Reshaping a minibinder against CDP-6-deoxy-L-threo-D-glycero-4-hexulose-3-dehydrase reductase

The starting design is a 91-residue minibinder that lays several strands and loops against surface loops of its target, CDP-6-deoxy-L-threo-D-glycero-4-hexulose-3-dehydrase reductase from Gammaproteobacteria. All structures and effects on binding here are computed, from a model's assessment of the predicted interface, rather than measured.

Target, possibly a single domain: MSSPTITLRASGAQLSAAAGESCLLEILELHDVAVEYQCRSGYCGACRLKLLKGKVAYRQAPLAFVNDGEILPCCCMPLMDIELEI

Starting binder: GPPSKKIKIKKVKAKKLEDNLYYLEIDVDKKLVKIGEYAVLEFEFKGKTYEITARKKEPKRKGTNKNVSFAIDKNDNIKIYGMPKGFEYIQ

A model of the two together, with the target as the first chain:
């Protein structure tokens, strides 16, 4: 079973969603990718990123609005290979 | 007095959390406000006009977030959940 790959469009970097991380934000932080956040709990929207390819899953529905084409990395995990605009 | 800028917000996203309590989001075009200025964010919700006043300060970190997230309760009290980097809510 292989972990999803996270591709960063701007750099071309490919990151692995290894087991043990609780959310996409933590995966990005482990790879020294700077991502904006405030609440880390899905209620403020500061961590929004554009999702270019693939899908993510949320452990529970976030309070903040999830706009078309955007995700909240602080409270989701990739369901498959994804590509982020960053 | 210190410079201020009234910004009319056209799009307001809102969802009801429970009777008489709403979660809302608005976006601020940060380039409309200079560092040191007060931004008076004016929006309409359920037939009432509200204002959120914030001061733009130099952010410690760069950020792209332009979202203000907050709640409005039955007494029209506003509780801020999030602000764009470099903006400070003023009561």
């Amino acid at each position: 079973m292989s972990s999803p790959t996270i591709t960063l469009r701007a750099s071309g970097a490919q990151l692995s969603a290894a087991a043990g991380e609780s959310c996409l934000l933590e995966i990005l932080e482990l790879h020294d990718v700077a991502v904006e956040y405030q609440c880390r709990s899905g209620y403020c929207g500061a961590c929004r990123l554009k999702l270019l390819k693939g899908k993510v899953a949320y452990r529970q529905a976030p309070l903040a609005f999830v706009n078309d084409g955007e995700i909240l990395p602080c409270c989701c995990m990739p369901l498959m290979d994804i590509e982020l605009e960053i | 007095g210190p410079p201020s800028k009234k910004i009319k917000i056209k799009k307001v996203k809102a969802k009801k959390l429970e009777d008489n309590l709403y979660y809302l989001e608005i976006d601020v075009d940060k380039k409309l406000v200079k560092i040191g200025e007060y931004a008076v964010l004016e929006f309409e919700f359920k037939g009432k006009t509200y204002e959120i006043t914030a001061r733009k300060k130099e952010p410690k970190r760069k950020g792209t977030n332009k979202n203000v997230s907050f709640a409005i309760d039955k007494n029209d009290n506003i509780k801020i959940y999030g602000m764009p980097k470099g903006f400070e809510y003023i009561q």

Binder residues K13, K15, Y23 and E25 gather around target F65, and E25 also forms a salt bridge with target R48. Binder S69 and Y81 meet target C44 and Y43, respectively. From the binder's loops, T64, N65 and K85 reach target E36, while M83 reaches target Q38.

Each round makes one or more replacements in the parent sequence, the best binder up to that point. Only an improvement is carried forward.

Problem 1. What does Y23->R, on the binder's third strand, do?

Solution. It is predicted to destabilize the complex. Tyrosine lies against target L63, A64 and F65 and hydrogen-bonds to the backbone of target Y43. With arginine, the binder cannot be placed reliably. A flexible, charged chain probably substitutes poorly for a ring on this largely nonpolar patch.

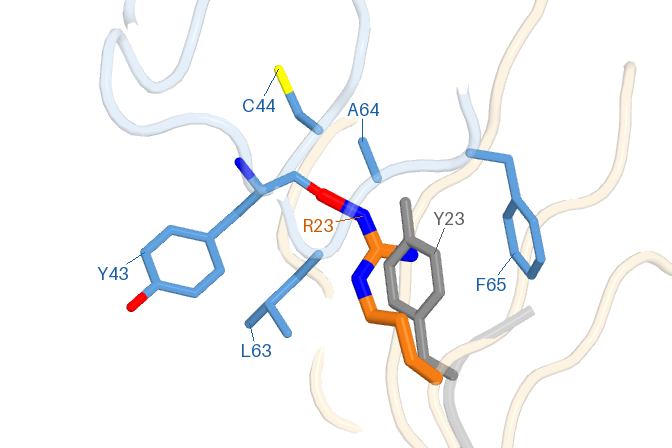
Y23->R near target Y43, C44, L63, A64 and F65, with the old side chain gray, the new one orange and target residues blue. Dashes in these pictures mark polar contacts in a single prediction; the text goes by what most predictions agree on, which may be fewer bonds.

Problem 2. How does a small hydrophobic residue, Y23->V, fare there?

Solution. The variant is expected to be a weaker binder, and its position on the target is uncertain. Hydrophobicity alone seems insufficient: valine lacks both tyrosine's broad face for target L63, A64 and F65 and its hydroxyl for target Y43.

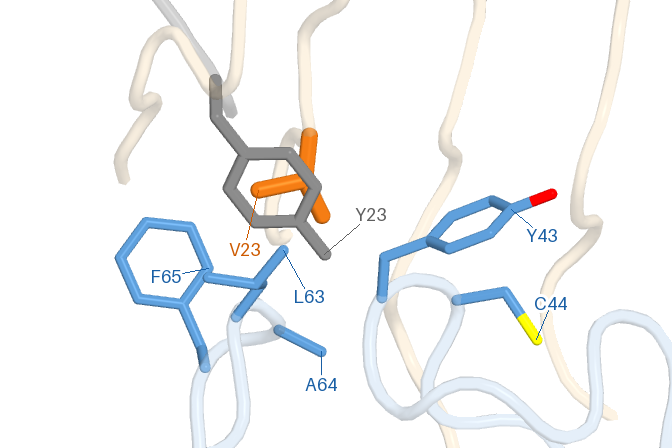
Y23->V with target Y43, C44, L63, A64 and F65.

Problem 3. What follows from Y81->D on the seventh strand?

Solution. This design is predicted to bind more weakly. The tyrosine rests against target Y43, whereas the aspartate variant has no dependable arrangement. Putting a short, charged group beside an aromatic ring plausibly sacrifices useful packing.

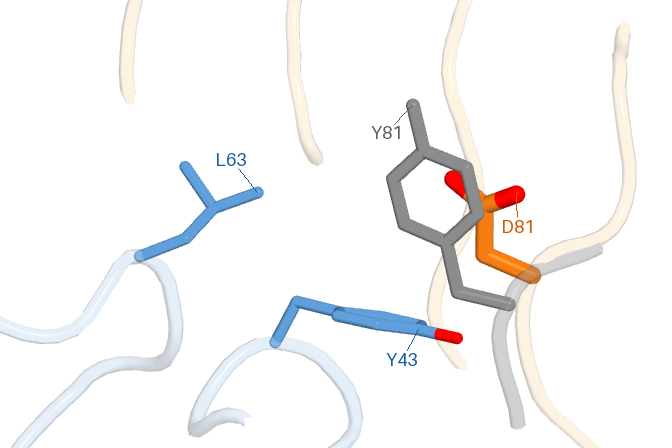
Y81->D, laid onto the parent's pose, with target Y43 and L63.

Problem 4. How does the loop replacement M83->N affect the complex?

Solution. It is predicted to destabilize it. Binder M83 hydrogen-bonds to target Q38 through its backbone, which asparagine could also do in principle. The variant's placement is unresolved, so the contacts leave the loss unexplained.

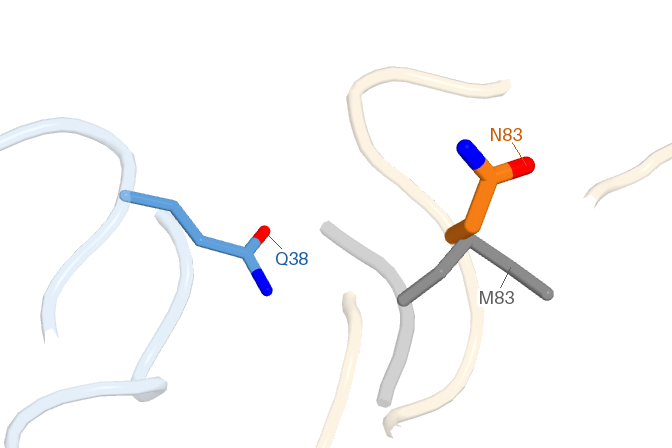
M83->N, laid onto the parent's pose, with target Q38.

Problem 5. What happens when E25->Q removes a charge from the third strand?

Solution. The design is predicted to bind far more tightly and becomes the parent sequence. Glutamine stays against target F65, gives up a hydrogen bond to that residue's backbone, and exchanges the salt bridge with target R48 for a hydrogen bond. Elsewhere, binder R61 settles onto target A34, V35 and E36, while binder T64 and N65 lose their backbone hydrogen bonds to E36. The benefit may come from this rearrangement, with the neutral amide still satisfying R48. A salt bridge is not automatically the best contact available.

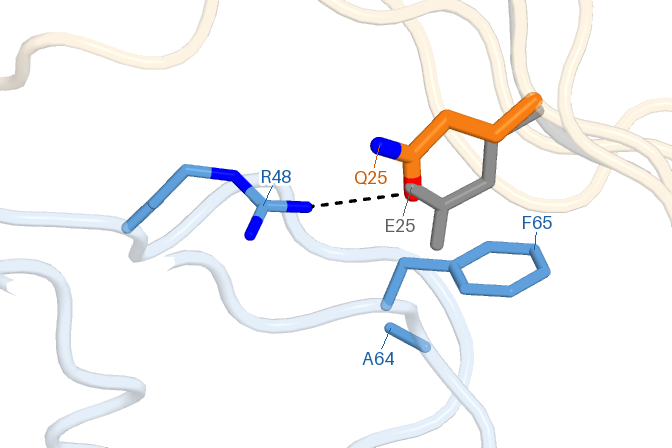
E25->Q with target R48, A64 and F65.

Problem 6. What is the effect of changing two strand tyrosines, Y23->M + Y81->W?

Solution. A much weaker binder is expected. In the parent, binder Y23 covers target L63, A64 and F65, and binder Y81 meets target Y43 and C44. The variant yields no trustworthy pose. Methionine lacks the ring and hydroxyl, and tryptophan may be too bulky, but their effects cannot be separated.

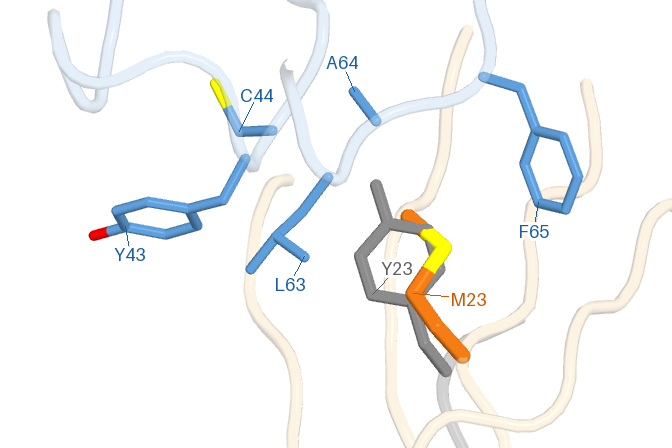
Y23->M with target Y43, C44, L63, A64 and F65.

Problem 7. How does A14->I + G82->S, on the second and seventh strands, turn out?

Solution. The pair is predicted to destabilize the complex greatly. Binder A14 only grazes target F65, as binder G82 does target Q38 and C44. With both enlarged, the binder's placement becomes unreliable. Crowding is a possible cause, though neither replacement is tested alone.

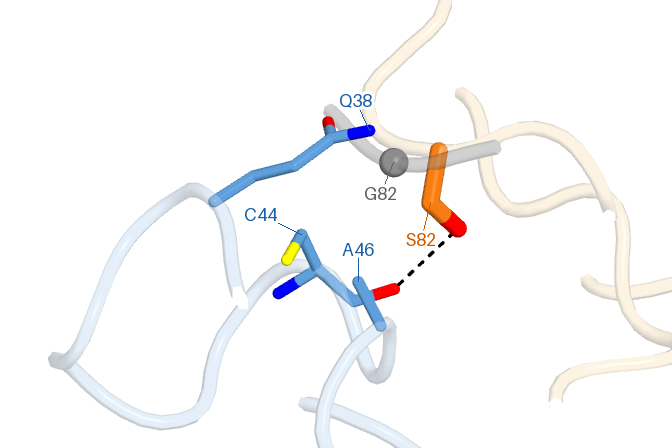
G82->S with target Q38, C44 and A46.

Problem 8. What does K85->V do in the loop after the seventh strand?

Solution. It is predicted to stabilize the complex and joins Q25 in the parent sequence. By this stage the lysine has no persistent target contact, whereas valine sits against target E36. Binder R61 also gains a salt bridge with E36, and binder Y23 gains packing against target Y43. A compact side chain may help the neighboring loops settle, even beside an acid that would seem to suit lysine.

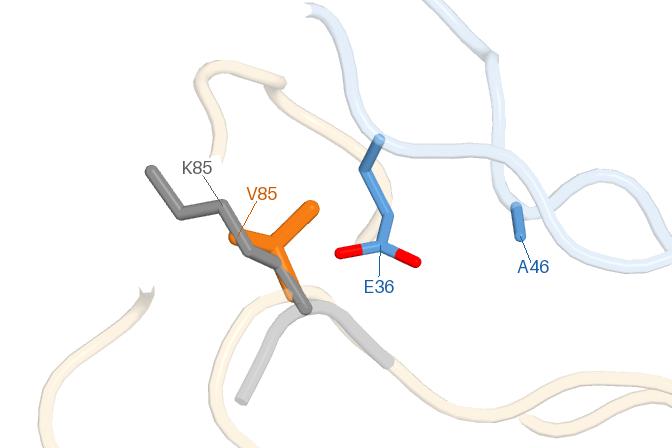
K85->V with target E36 and A46.

Problem 9. What comes of A14->W + R61->Q, one in a strand and one in a loop?

Solution. The variant is predicted to bind more weakly. Tryptophan, like alanine, only brushes target F65. Arginine spans target A34, V35, E36 and Y37 and pairs with the charge of E36, but glutamine retains only packing against E36. That shrunken contact is the likelier cause, although tryptophan may contribute.

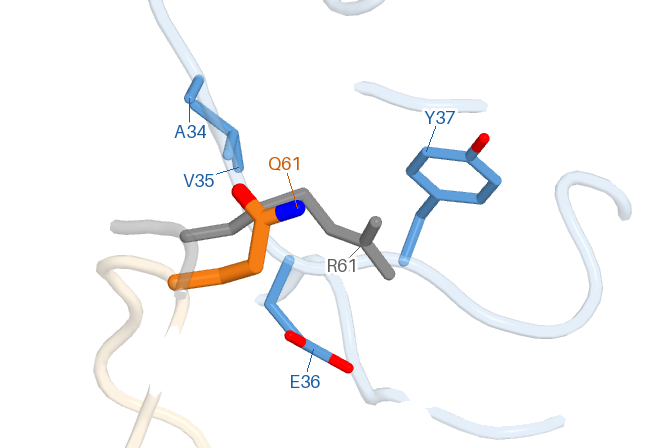
R61->Q with target A34, V35, E36 and Y37.

Problem 10. What does a positive charge on the second strand, A14->K, do?

Solution. Predicted binding is essentially unchanged, so the parent sequence keeps alanine. Either side chain merely skims target F65, and the added charge finds no evident partner.

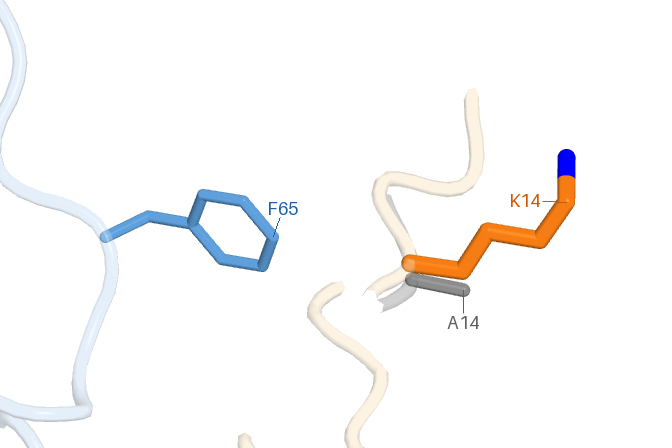
A14->K with target F65.

Problem 11. How do the adjacent loop replacements R61->L + K62->T fare?

Solution. This is expected to be a far weaker binder. Leucine contacts target A34 and E36 but loses target V35, Y37 and the salt bridge. Threonine preserves the backbone hydrogen bonds to A34 and E36 and adds contact with target I86, while binder N65 gains a hydrogen bond to the backbone of target G45. These additions apparently cannot make up for arginine's reach and charge, though the blame may be shared.

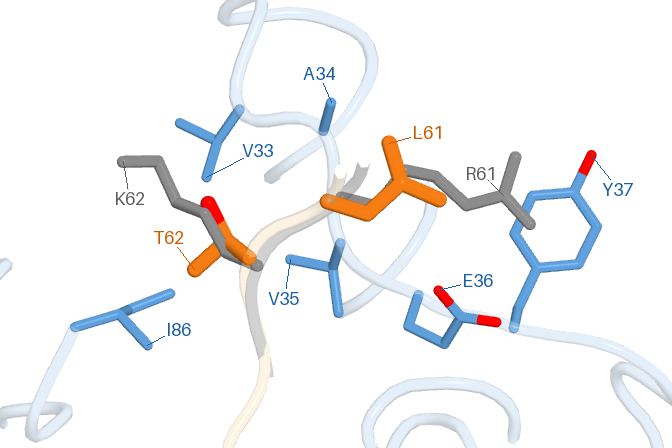
R61->L + K62->T with target V33, A34, V35, E36, Y37 and I86.

Problem 12. What follows from the charge reversal E18->K on the second strand?

Solution. The complex is predicted to be about as stable as before, and the replacement is not kept. Neither residue holds on to the target. Packing of binder Y23 against target Y43 and of binder N65 against target G45 lapses without apparent cost.

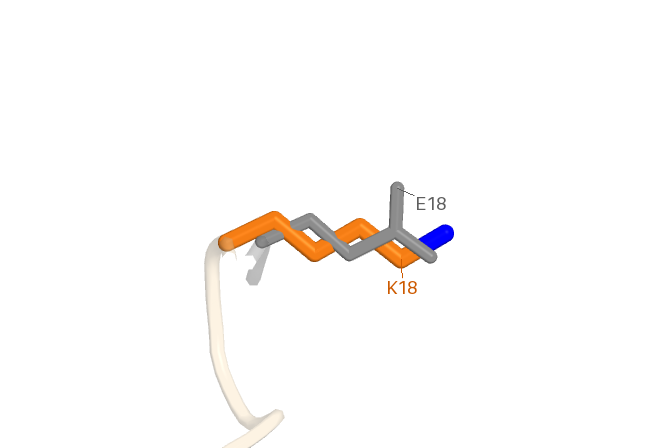
E18->K, with no target residue near enough to draw.

Problem 13. What does R61->N + G86->P, in separate loops, do?

Solution. The design is predicted to bind much more weakly. Asparagine keeps none of arginine's contacts along target A34 to Y37. Backbone hydrogen bonds also vanish between binder K62 and target A34 and E36, and between binder T64 and target R48. Binder position 86 has no lasting contact in either form. Losing arginine may release its whole loop, but proline's backbone constraint could also matter.

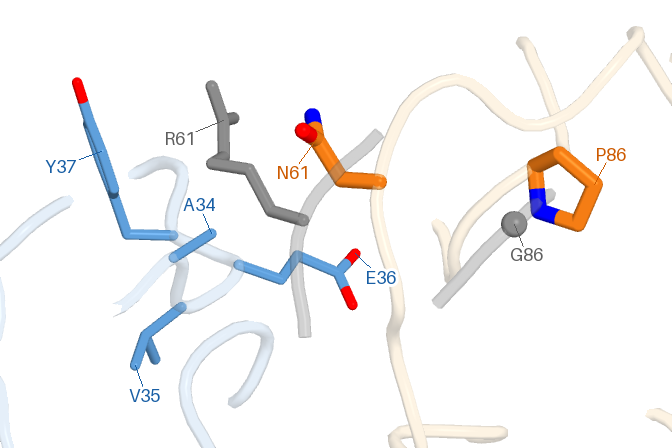
R61->N + G86->P with target A34, V35, E36 and Y37.

Problem 14. How does N65->H + Y81->L, in a loop and the seventh strand, compare with the parent?

Solution. A weaker binder is expected. Histidine stays against target G45 and A46 but trades asparagine's contacts with target R48 for hydrogen bonds to target E36 and C44. Leucine keeps target Y43 and loses C44. Binder T64 gains hydrogen bonds to E36, yet binder Q25 loses its bond to R48, and binder Y23 and R61 lose packing against target Y43 and A34, respectively. The new bonds seem not to repay these losses, which cannot be assigned to either replacement alone.

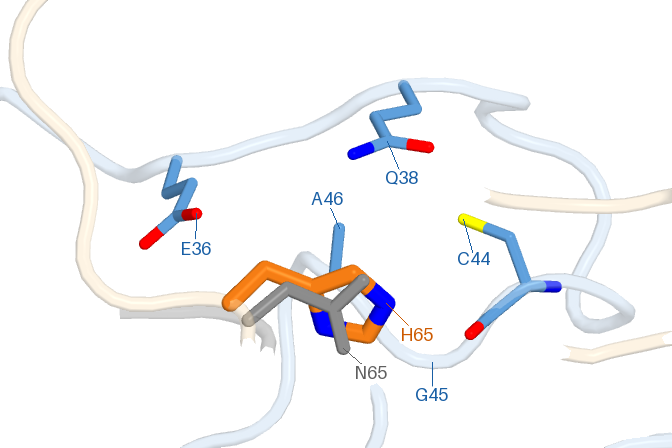
N65->H, with the old binder laid onto the new pose, beside target E36, Q38, C44, G45 and A46.

Problem 15. What is the effect of S69->A on the sixth strand?

Solution. It is predicted to destabilize the complex. Alanine still touches target C44 but lacks the hydroxyl that hydrogen-bonds to its backbone. The salt bridge from binder R61 to target E36 also disappears, suggesting that this small polar contact helps align the wider interface.

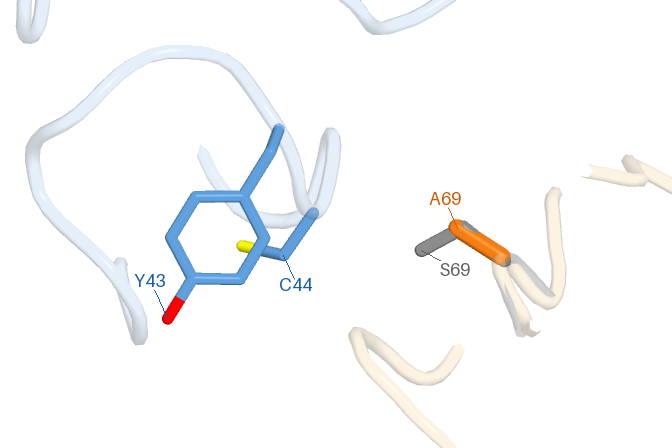
S69->A with target Y43 and C44.

Problem 16. What results from A14->K + I80->V, on the second and seventh strands?

Solution. The variant is expected to be a stronger binder, and both replacements enter the parent sequence. Binder position 14 still only grazes target F65, and neither isoleucine nor valine at 80 engages the target consistently. Since A14->K alone makes little difference in round 10, the gain points to I80->V, by itself or together with the lysine. The contacts do not reveal why.

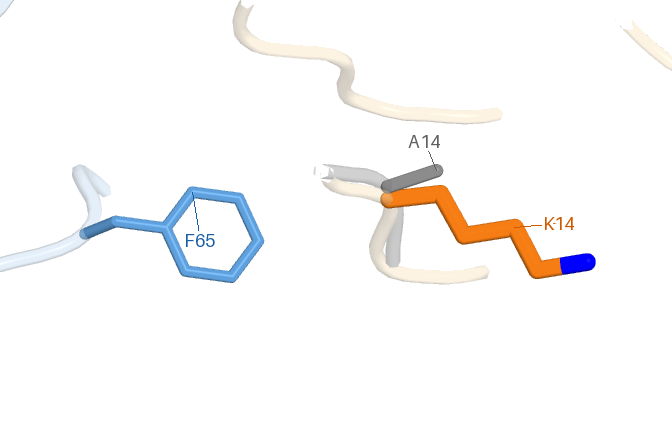
A14->K beside target F65.

Problem 17. What does S4->I do on the first strand?

Solution. It leaves predicted binding about level, and the parent sequence stands. Both side chains lie away from the target, which probably explains the indifference.

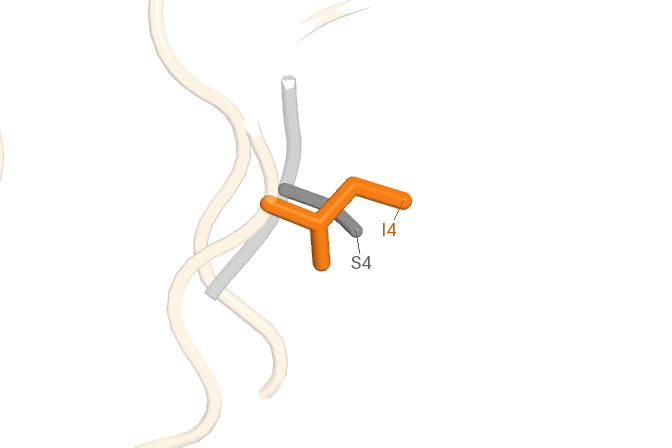
S4->I, with no target residue near enough to draw.

The best design overall comes from round 16 and carries A14->K + E25->Q + I80->V + K85->V. It is predicted to bind far more tightly than the starting design, and its interface is modelled with confidence.

Final binder: GPPSKKIKIKKVKKKKLEDNLYYLQIDVDKKLVKIGEYAVLEFEFKGKTYEITARKKEPKRKGTNKNVSFAIDKNDNIKVYGMPVGFEYIQ

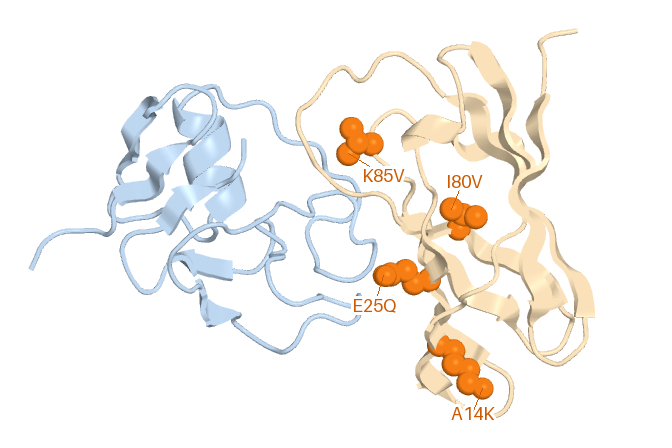
The final complex, with the target pale blue, the binder pale orange and side chains that differ from the start as orange spheres.

On the binder's strands, the predictions favor tyrosine at 23, where a ring covers target L63, A64 and F65 and a hydroxyl reaches the backbone of target Y43. Binder K13 and K15 also flank F65, though neither is varied. Around target Y43 and C44, tyrosine is preferred at binder position 81 and a hydrogen-bonding serine at 69. Facing target R48, neutral glutamine at 25 is strongly favored over glutamate.

In the binder's loops, the predictions favor a long, positive arginine at 61 across target A34 to Y37 and a compact valine at 85 beside target E36. Backbone hydrogen bonds from binder K62 and T64 accompany these, as do hydrogen bonds from binder N65 and N67 to target R48. Valine at binder position 80 is favored alongside lysine at 14, while the replacements tried at 4 and 18 matter little.

The predictions argue against removing either interface tyrosine, the hydroxyl at binder position 69 or the methionine at 83. Shortening binder R61, enlarging G82 and putting histidine at 65 also look unfavorable, although that evidence comes only from paired replacements.